The target was a DUF86 domain-containing protein from Actinomycetota.

Target sequence: MRNDRDRLLDMVEMCDLLIAHASDPDVLATDPVVQAAAQRWIEVLGEAASHLSDQLRSAHPEIPWREIVGTRVILAHAYFHIDQDIIGDLVQRDIPALRRQLQQVLDNDQSD

Starting minibinder sequence: SPEEELRATIEAVQEEFKEAQEEVKEKLKERREQEKAAAENEGVEPPPEHLILQLLDELLKVQQKGLKIIKKAEKKYRKAKGLPIQ

In silico complex, binder last:
């Protein structure tokens, strides 16, 4: 049985992989291996968020949980192609902020 | 023809999504300008945290609406062709 801490650690790991490998917008725009990896890491991030307890998510309303959960769906549809510029901005702007917030949750959650 | 109607519906839905993405990209340009202004001027408010996640959620709503429209059009096409309804 996986707990909230394991899910949060998965999310931080996906953020770290995105930051490390998908932050260069030229690489993301032109390298299909990086594009596929970034898509997978975002999907895992959203999946992990979807399995967090309601209690944890309610305790941290500053984190956009619903929007994070939705990322796993938007990337999967053959009729709709997400512009890589948008994914690039996500990795450069929102992902580092999210990583910081998730780490703060983990640091505060060690008594549970 | 049923084929032309289905194709036109899919293309219209895809174009709506493309237009919604262009609106998102314009908001991202404004974010970059706002970030730059805030970094150079102490009194300028920085853009909201998690803006891109919020904008992706808006695109998801457009996508889900479009998928429902396509699903109905595919069902109508199959009915017109005497094919199984899925």
């Amino acid at each position: 049985m996986r707990n909230d801490r394991d899910r949060l650690l998965d999310m931080v790991e996906m953020c770290d992989l995105l930051i490390a490998h998908a932050s260069d917008p030229d690489v993301l725009a032109t390298d299909p291996v990086v594009q596929a990896a970034a898509q997978r890491w975002i999907e895992v991030l959203g999946e992990a968020a979807s399995h967090l307890s309601d209690q944890l998510r309610s305790a941290h309303p500053e984190i956009p949980w619903r929007e994070i959960v939705g990322t796993r769906v938007i990337l999967a549809h053959a009729y709709f192609h997400i512009d890589q510029d948008i994914i690039g901005d996500l990795v450069q702007r929102d992902i580092p902020a999210l990583r910081r917030q998730l780490q703060q949750v983990l640091d505060n959650d060690q008594s549970d | 023809s049923p084929e032309e109607e289905l194709r036109a519906t899919i293309e219209a839905v895809q174009e709506e999504f493309k237009e919604a993405q262009e609106e998102v990209k314009e908001k991202l340009k404004e974010r970059r300008e706002q970030e730059k202004a805030a970094a150079e001027n102490e009194g300028v408010e920085p853009p909201p945290e998690h803006l891109i996640l919020q904008l992706l959620d808006e695109l998801l709503k457009v996508q889900q609406k479009g998928l429902k429209i396509i699903k109905k059009a595919e069902k109508k096409y199959r009915k017109a062709k005497g094919l199984p309804i899925q």

All structures and effects on binding were computed, and none was measured in an experiment.

## Mutant 1: p.Lys25Arg

The edit p.Lys25Arg altered a lysine in the binder's first helix that lay against target Ile86 and formed a salt bridge with target Asp83. Predicted binding was essentially unchanged, and the starting design remained the running best. Arginine paired with both Asp83 and Asp85 of the target, but binder Arg31 lost its bridge to target Asp94, possibly offsetting the gain.

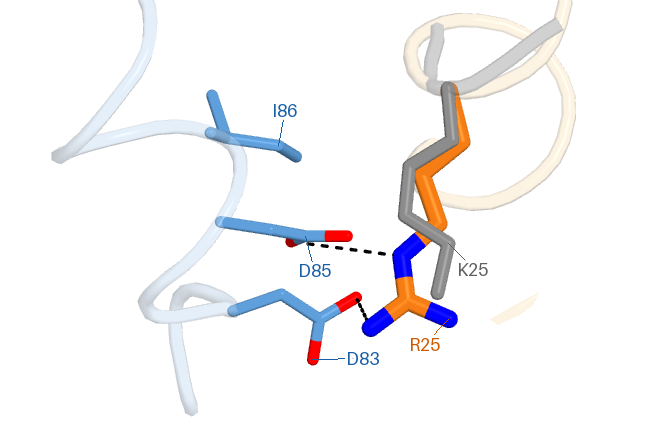
The p.Lys25Arg site, with the old side chain in gray, the new one in orange and target Asp83, Asp85 and Ile86 in blue. In every panel, a dashed line is a polar contact in that particular model; the description keeps to bonds found in a majority of the models.

## Mutant 2: p.Leu59Ala

In the binder's second helix, p.Leu59Ala shortened a leucine that only grazed target Ile74, Ile82 and Ile86. The mutant came out level in the prediction and was not kept. Alanine made no lasting target contact, suggesting that bulk here contributed little.

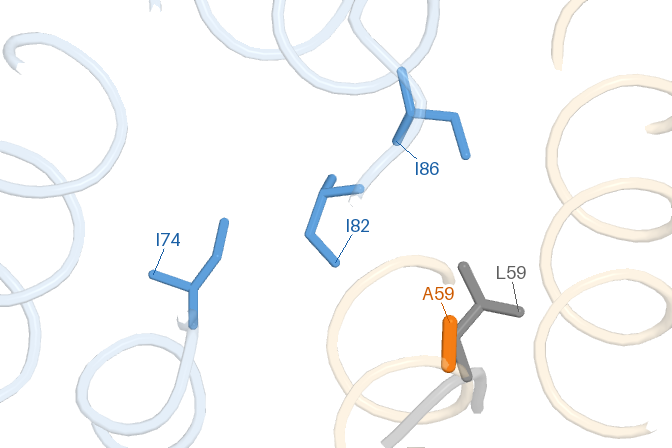
The p.Leu59Ala site with target Ile74, Ile82 and Ile86.

## Mutant 3: p.Leu59Pro and p.Glu74Leu

The same leucine was replaced through p.Leu59Pro, while p.Glu74Leu removed a second-helix glutamate hydrogen-bonded to target Tyr79. The pair was predicted to bind far worse than the running best. No reliable bound arrangement emerged. Proline probably disrupted the helix, given that alanine was tolerated there, although leucine's inability to hydrogen-bond through its side chain may also have mattered.

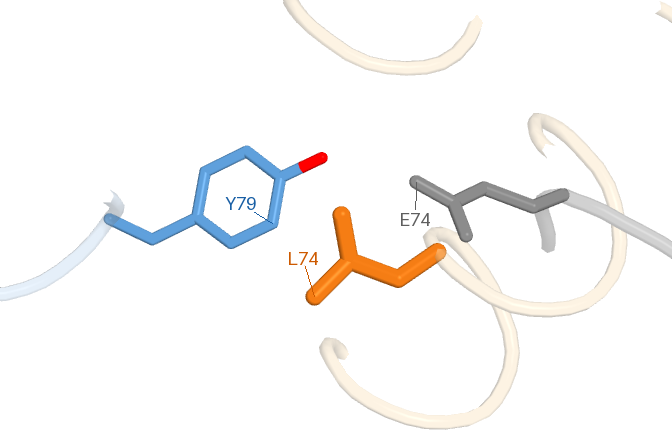
The p.Glu74Leu site with target Tyr79, superimposed on the earlier design's pose.

## Mutant 4: p.Asp57Glu and p.Glu74Lys

Two second-helix edits, p.Asp57Glu and p.Glu74Lys, were combined. Binder Asp57 had formed a salt bridge with target Arg66 while touching the similarly charged target Glu67, and binder Glu74 had bonded to target Tyr79. Affinity was expected to stay about the same, and neither edit was retained. Glu57 preserved the salt bridge and Lys74 the hydrogen bond, which plausibly explained the tolerance.

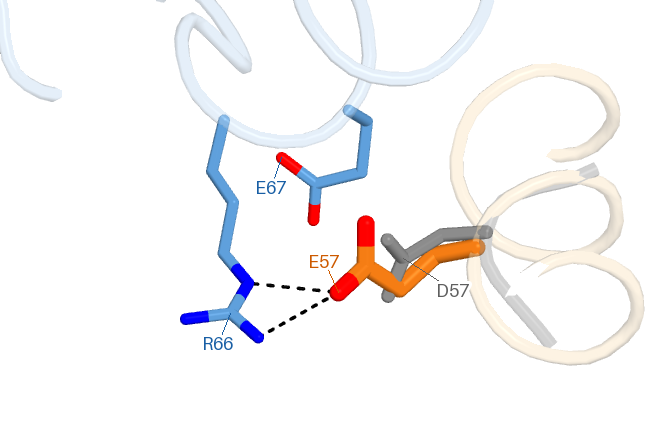
The p.Asp57Glu site with target Arg66 and Glu67.

## Mutant 5: p.Leu53Pro and p.Ile70Leu

Early in the second helix, p.Leu53Pro replaced a leucine that contacted target Ile68, Leu90 and Asp94 and made a backbone hydrogen bond to Asp94. Further along, p.Ile70Leu changed a residue resting on target Tyr79. This mutant was a far poorer predicted binder. Leu70 still touched Tyr79, but Pro53 met target Pro64 and Glu67 in place of the former partners, and binder Leu56 lost target Ile86 and Leu90. Proline, which has no backbone amide hydrogen to donate, was the likelier cause, though it was not tested alone.

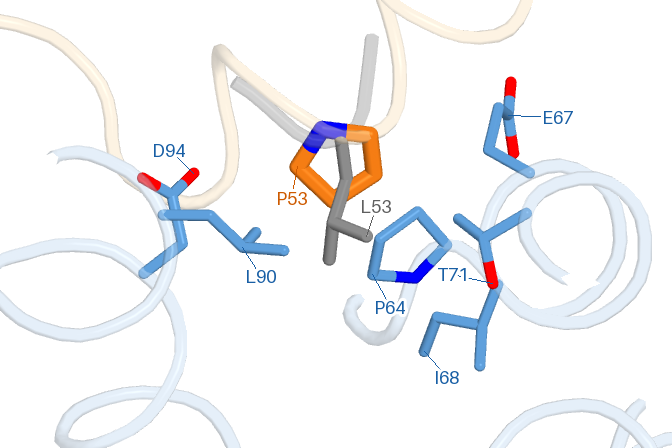
The p.Leu53Pro site with target Pro64, Glu67, Ile68, Leu90 and Asp94.

## Mutant 6: p.Glu35Ser

The first-helix edit p.Glu35Ser removed a glutamate that leaned on target Arg93 and formed a salt bridge with it. The prediction showed no appreciable change, so the running best stood. Serine had no persistent partner on the target, implying that this ion pair was dispensable.

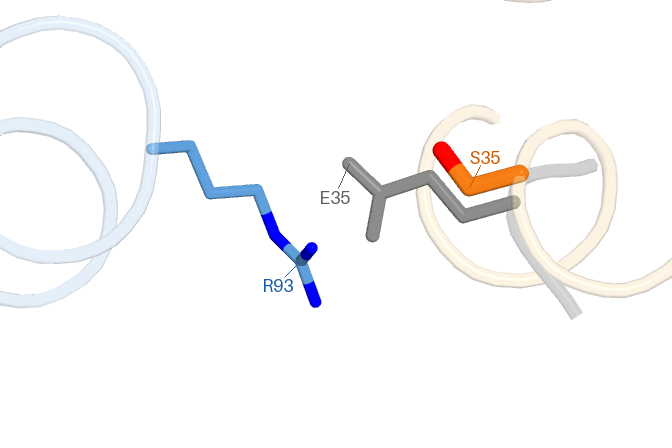
The p.Glu35Ser site with target Arg93.

## Mutant 7: p.Ile52Lys

Near the start of the second helix, p.Ile52Lys replaced an isoleucine that sat against target Asp89, Leu90, Arg93 and Asp94, its backbone hydrogen-bonded to Asp94. The edit was predicted to weaken binding greatly. Lysine formed salt bridges with both aspartates but lost the backbone bond and the contacts with Leu90 and Arg93. Complementary charge apparently could not make up for the close fit of a compact side chain.

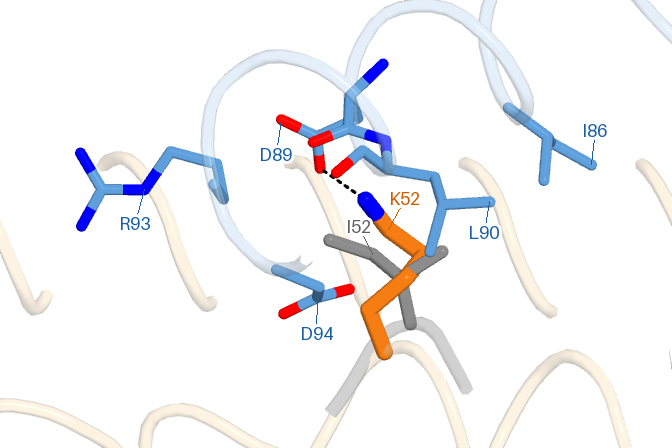
The p.Ile52Lys site with target Ile86, Asp89, Leu90, Arg93 and Asp94.

## Mutant 8: p.Arg31Tyr and p.Leu53Tyr

The edit p.Arg31Tyr replaced a first-helix arginine that touched target Arg93 and paired with target Asp94, while p.Leu53Tyr enlarged the residue beside target Ile68, Leu90 and Asp94. The mutant was a comparable predicted binder and was not carried forward. Tyr31 made no stable target contact, whereas Tyr53 kept the backbone bond and additionally reached target Pro64, Glu67, Thr71 and Ile95. Position 53 appeared to have room for a ring, though gains and losses from the two edits could have cancelled.

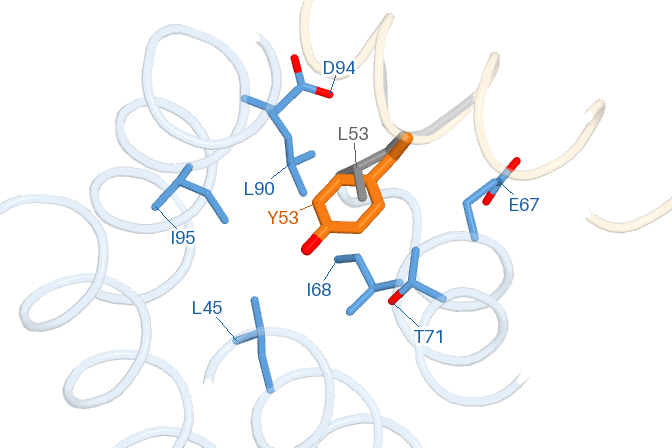
The p.Leu53Tyr site with target Glu67, Ile68, Thr71, Leu90, Asp94 and Ile95.

## Mutant 9: p.Glu26Ala

The edit p.Glu26Ala changed a first-helix glutamate that had no consistent contact with the target. Predicted affinity hardly moved, and the edit was dropped. Alanine was likewise out of contact, as would be expected for a position outside the interface.

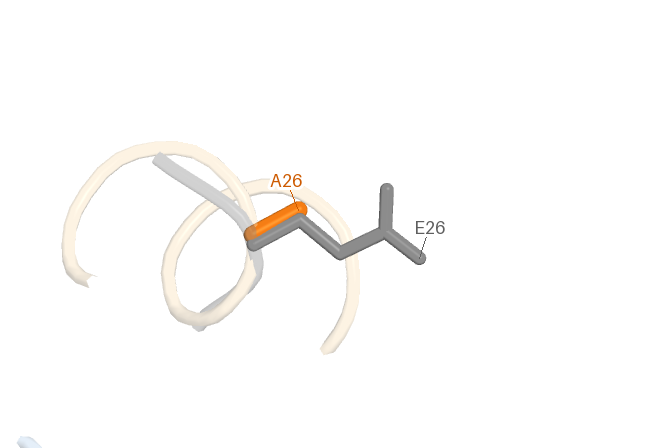
The p.Glu26Ala site, with no target residue near enough to be drawn.

## Mutant 10: p.Leu28Phe and p.Leu56Lys

One leucine in each helix was exchanged through p.Leu28Phe and p.Leu56Lys. Binder Leu28 had touched target Ile86 and Asp89, and binder Leu56 had covered target Ile86 and Leu90. The mutant came out far behind in the prediction. It could not be placed on the target with confidence, leaving its contacts unknown. A charge against hydrophobic residues, crowding by phenylalanine, or both could have been responsible.

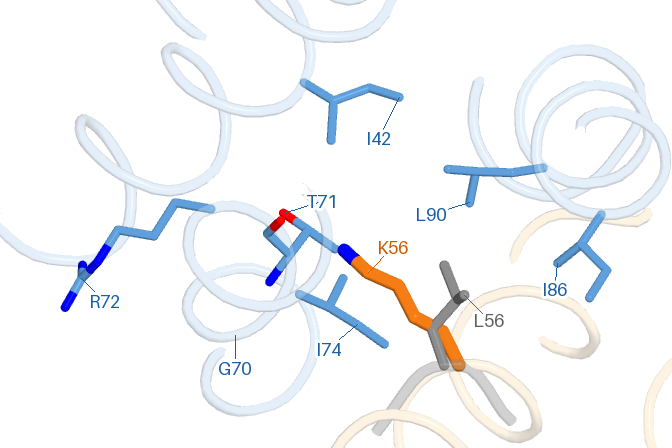
The p.Leu56Lys site, superimposed on the earlier design's pose, with target residues including Thr71, Ile74, Ile86 and Leu90.

## Mutant 11: p.Ile52Tyr and p.Leu67Ile

In the second helix, p.Ile52Tyr replaced the isoleucine against target Asp89, Leu90, Arg93 and Asp94, and p.Leu67Ile replaced a leucine against target His77 and Phe80. Together they were expected to reduce affinity sharply. Both new residues kept their partners, so their own contacts did not explain the result. Elsewhere, binder Arg31 lost target Arg93 and binder Leu56 lost target Ile86. The bulky tyrosine may have displaced its neighbours, but a contribution from Ile67 could not be excluded.

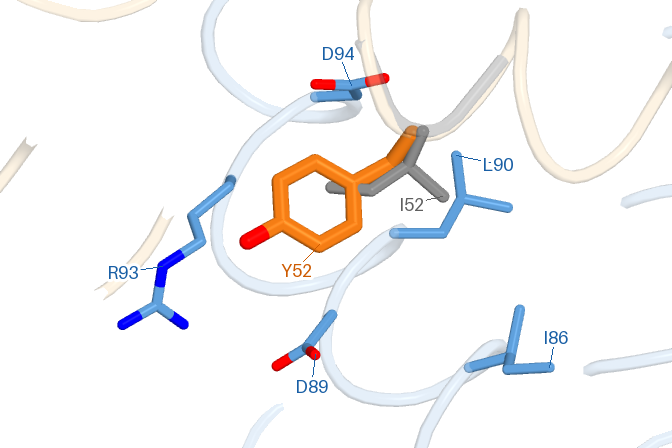
The p.Ile52Tyr site with target Ile86, Asp89, Leu90, Arg93 and Asp94.

## Mutant 12: p.Asp57Tyr

The single edit p.Asp57Tyr replaced the second-helix aspartate that paired with target Arg66 and lay close to the negative target Glu67. It was predicted to strengthen binding, and the mutant became the running best. Tyrosine lay against both residues without a salt bridge, and binder Lys61 no longer sat near the positive Arg66. Because glutamate had brought no gain in mutant 4, a broad, neutral ring seemed to suit this mixed-charge surface better than an acid.

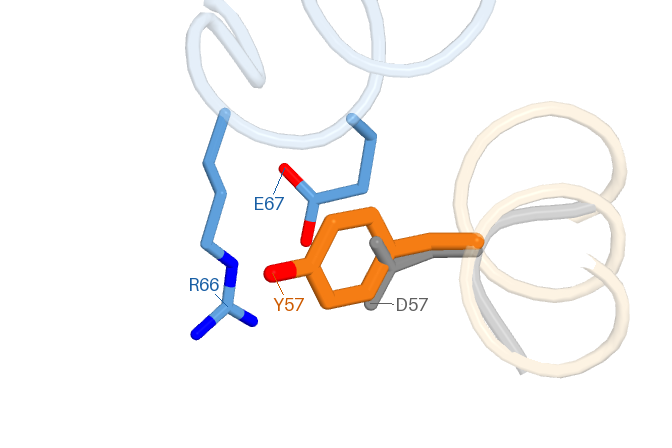
The p.Asp57Tyr site with target Arg66 and Glu67.

## Mutant 13: p.Ile10Met

With Tyr57 now in the binder, p.Ile10Met altered a first-helix residue resting on target Tyr79. The mutant was predicted to bind about as well as the running best and was set aside. Methionine kept the contact, while binder Gln14 and Glu74 lost their hydrogen bonds to Tyr79. This end of the interface appeared to tolerate some rearrangement.

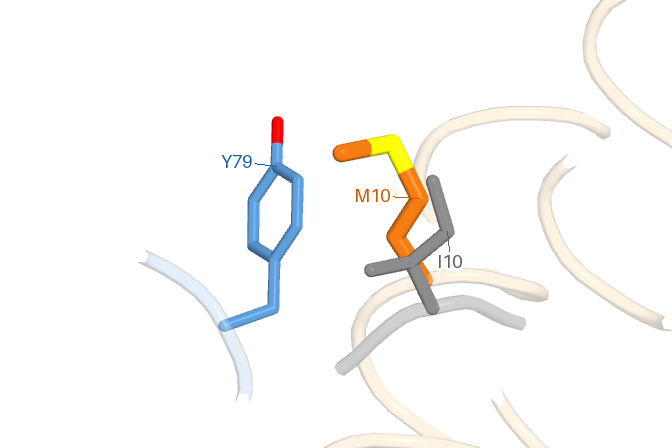
The p.Ile10Met site with target Tyr79.

## Mutant 14: p.Gln63Phe

The edit p.Gln63Phe replaced a second-helix glutamine that touched target Ile74, His77 and Phe80 and hydrogen-bonded to the Ile74 backbone. The result was a poorer predicted binder. Phenylalanine stayed against His77 and Phe80 but lost both interactions with Ile74. The target backbone here probably favored a polar partner.

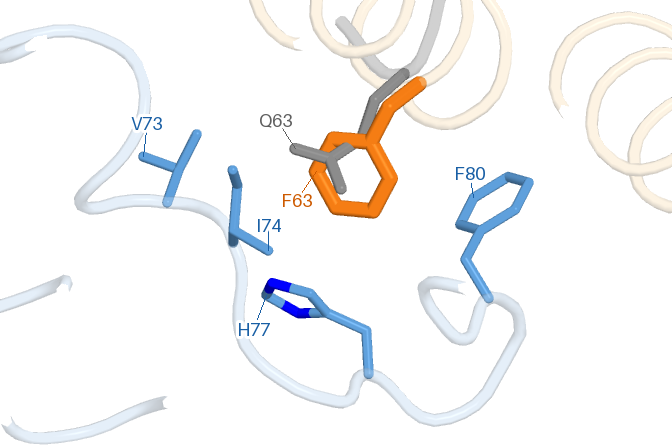
The p.Gln63Phe site with target Val73, Ile74, His77 and Phe80.

## Mutant 15: p.Arg32Met and p.Ile52Lys

Here p.Arg32Met removed a first-helix arginine paired with target Asp89, and p.Ile52Lys again replaced the isoleucine beside target Asp89, Leu90, Arg93 and Asp94. The combination was predicted to bind much worse. Met32 had no regular target contact, and Lys52 lost Leu90 and the backbone bond while bringing its charge near Arg93. Mutant 7 suggested that lysine alone could account for the decline, leaving the effect of methionine unresolved.

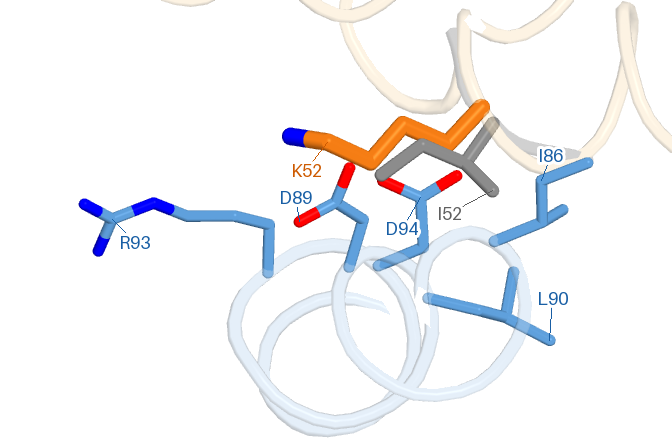
The p.Ile52Lys site in this mutant, with target Ile86, Asp89, Leu90, Arg93 and Asp94.

## Mutant 16: p.Leu56Val and p.Gln63Thr

Two second-helix side chains were shortened by p.Leu56Val and p.Gln63Thr. Binder Leu56 had covered target Ile86 and Leu90, and binder Gln63 had bonded to the backbone of target Ile74. The mutant came out behind the running best in the prediction. Val56 touched target Thr71 instead, and Thr63 contacted target Ile74 and Phe80 without the hydrogen bond. Shorter reach at either position could have explained the loss.

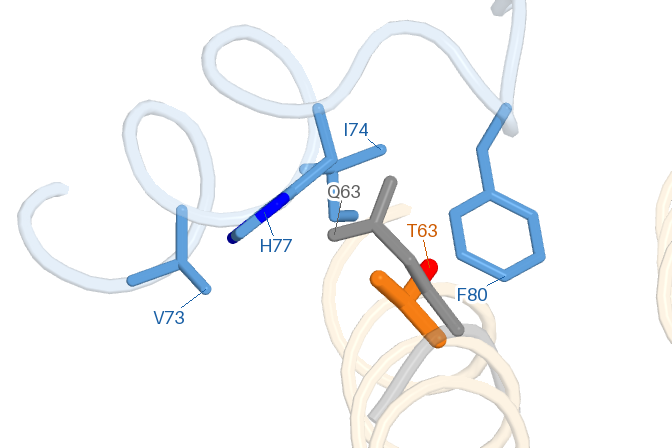
The p.Gln63Thr site with target Val73, Ile74, His77 and Phe80.

## Mutant 17: p.Ile52Thr and p.Leu67Glu

The edits p.Ile52Thr and p.Leu67Glu made two second-helix positions polar. The isoleucine had contacted target Asp89, Leu90, Arg93 and Asp94, and the leucine target His77 and Phe80. The pair was expected to enhance affinity, and both edits joined Tyr57 in the running best.

Thr52 retained Asp89, Leu90 and the backbone bond, and added a side-chain hydrogen bond to Asp94. Glu67 still lay against His77 and Phe80, while binder Gln63 gained a bond to the backbone of target Val73. Unlike lysine or tyrosine, threonine is compact and branched near the backbone, so it may have preserved the fit of isoleucine while adding a polar contact. Neither edit was tested alone, however.

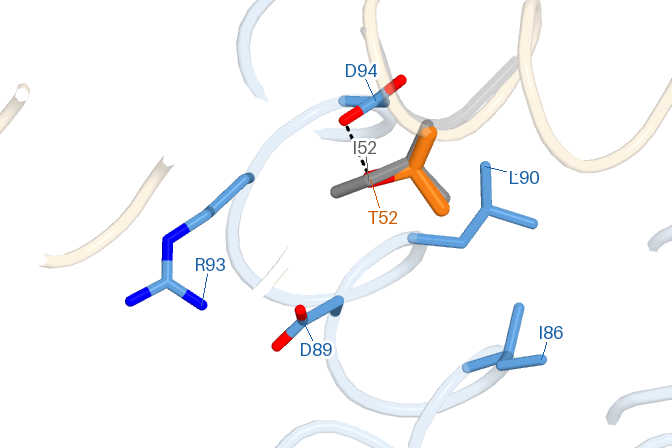
The p.Ile52Thr site with target Ile86, Asp89, Leu90, Arg93 and Asp94.

## Mutant 18: p.Glu3Asp and p.Leu53Phe

The edit p.Glu3Asp changed a first-helix residue with no lasting target contact, and p.Leu53Phe replaced the leucine against target Ile68, Leu90 and Asp94. Predicted binding stayed about level, and the running best was retained. Phe53 kept the backbone bond and added target Pro64, Glu67, Thr71, Ile95 and Leu98, while other contacts were gained and lost elsewhere. As with tyrosine, a ring seemed to fit without a net benefit.

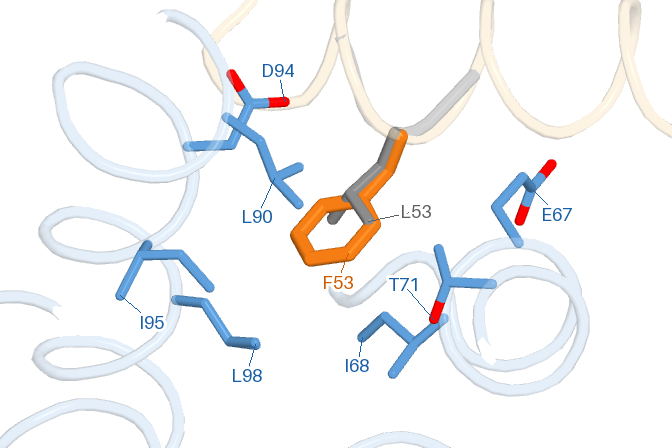
The p.Leu53Phe site with target Glu67, Ile68, Thr71, Leu90, Asp94, Ile95 and Leu98.

## The final design and the target's preferences

The overall best was mutant 17, carrying p.Ile52Thr, p.Asp57Tyr and p.Leu67Glu. It was predicted to bind far better than the starting design, and its interface was modelled with confidence.

Final sequence: SPEEELRATIEAVQEEFKEAQEEVKEKLKERREQEKAAAENEGVEPPPEHLTLQLLYELLKVQQKGEKIIKKAEKKYRKAKGLPIQ

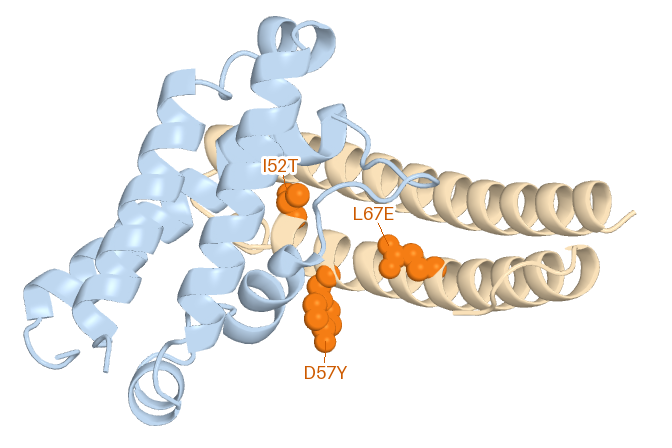
The final complex, with the target in pale blue, the binder in pale orange and the side chains changed from the start as orange spheres.

The predictions favored a close fit around target Leu90 and Asp94, with backbone hydrogen bonds from binder positions 52 and 53. Position 52 suited a compact, branched residue, either isoleucine or, alongside Glu67, threonine. Position 53 accepted leucine or an aromatic ring. At binder position 57, tyrosine against target Arg66 and Glu67 gave the only gain traced to a single edit.

The predictions also favored keeping binder Gln63 to reach the target backbone and, on evidence from paired edits, leucine at position 56. On the binder's first helix, Val13 and Phe17 lay against target Phe80, Val24 and Leu28 covered target Ile86, and Gln21 bonded to the target backbone, although none was varied alone.

The edits to avoid, by these predictions, were lysine at binder position 52 and phenylalanine at 63. Paired edits also cast suspicion on tyrosine at 52, proline at 53 or 59, lysine or valine at 56, and threonine at 63. Extra salt bridges or more extensive contacts did not in themselves improve predicted affinity.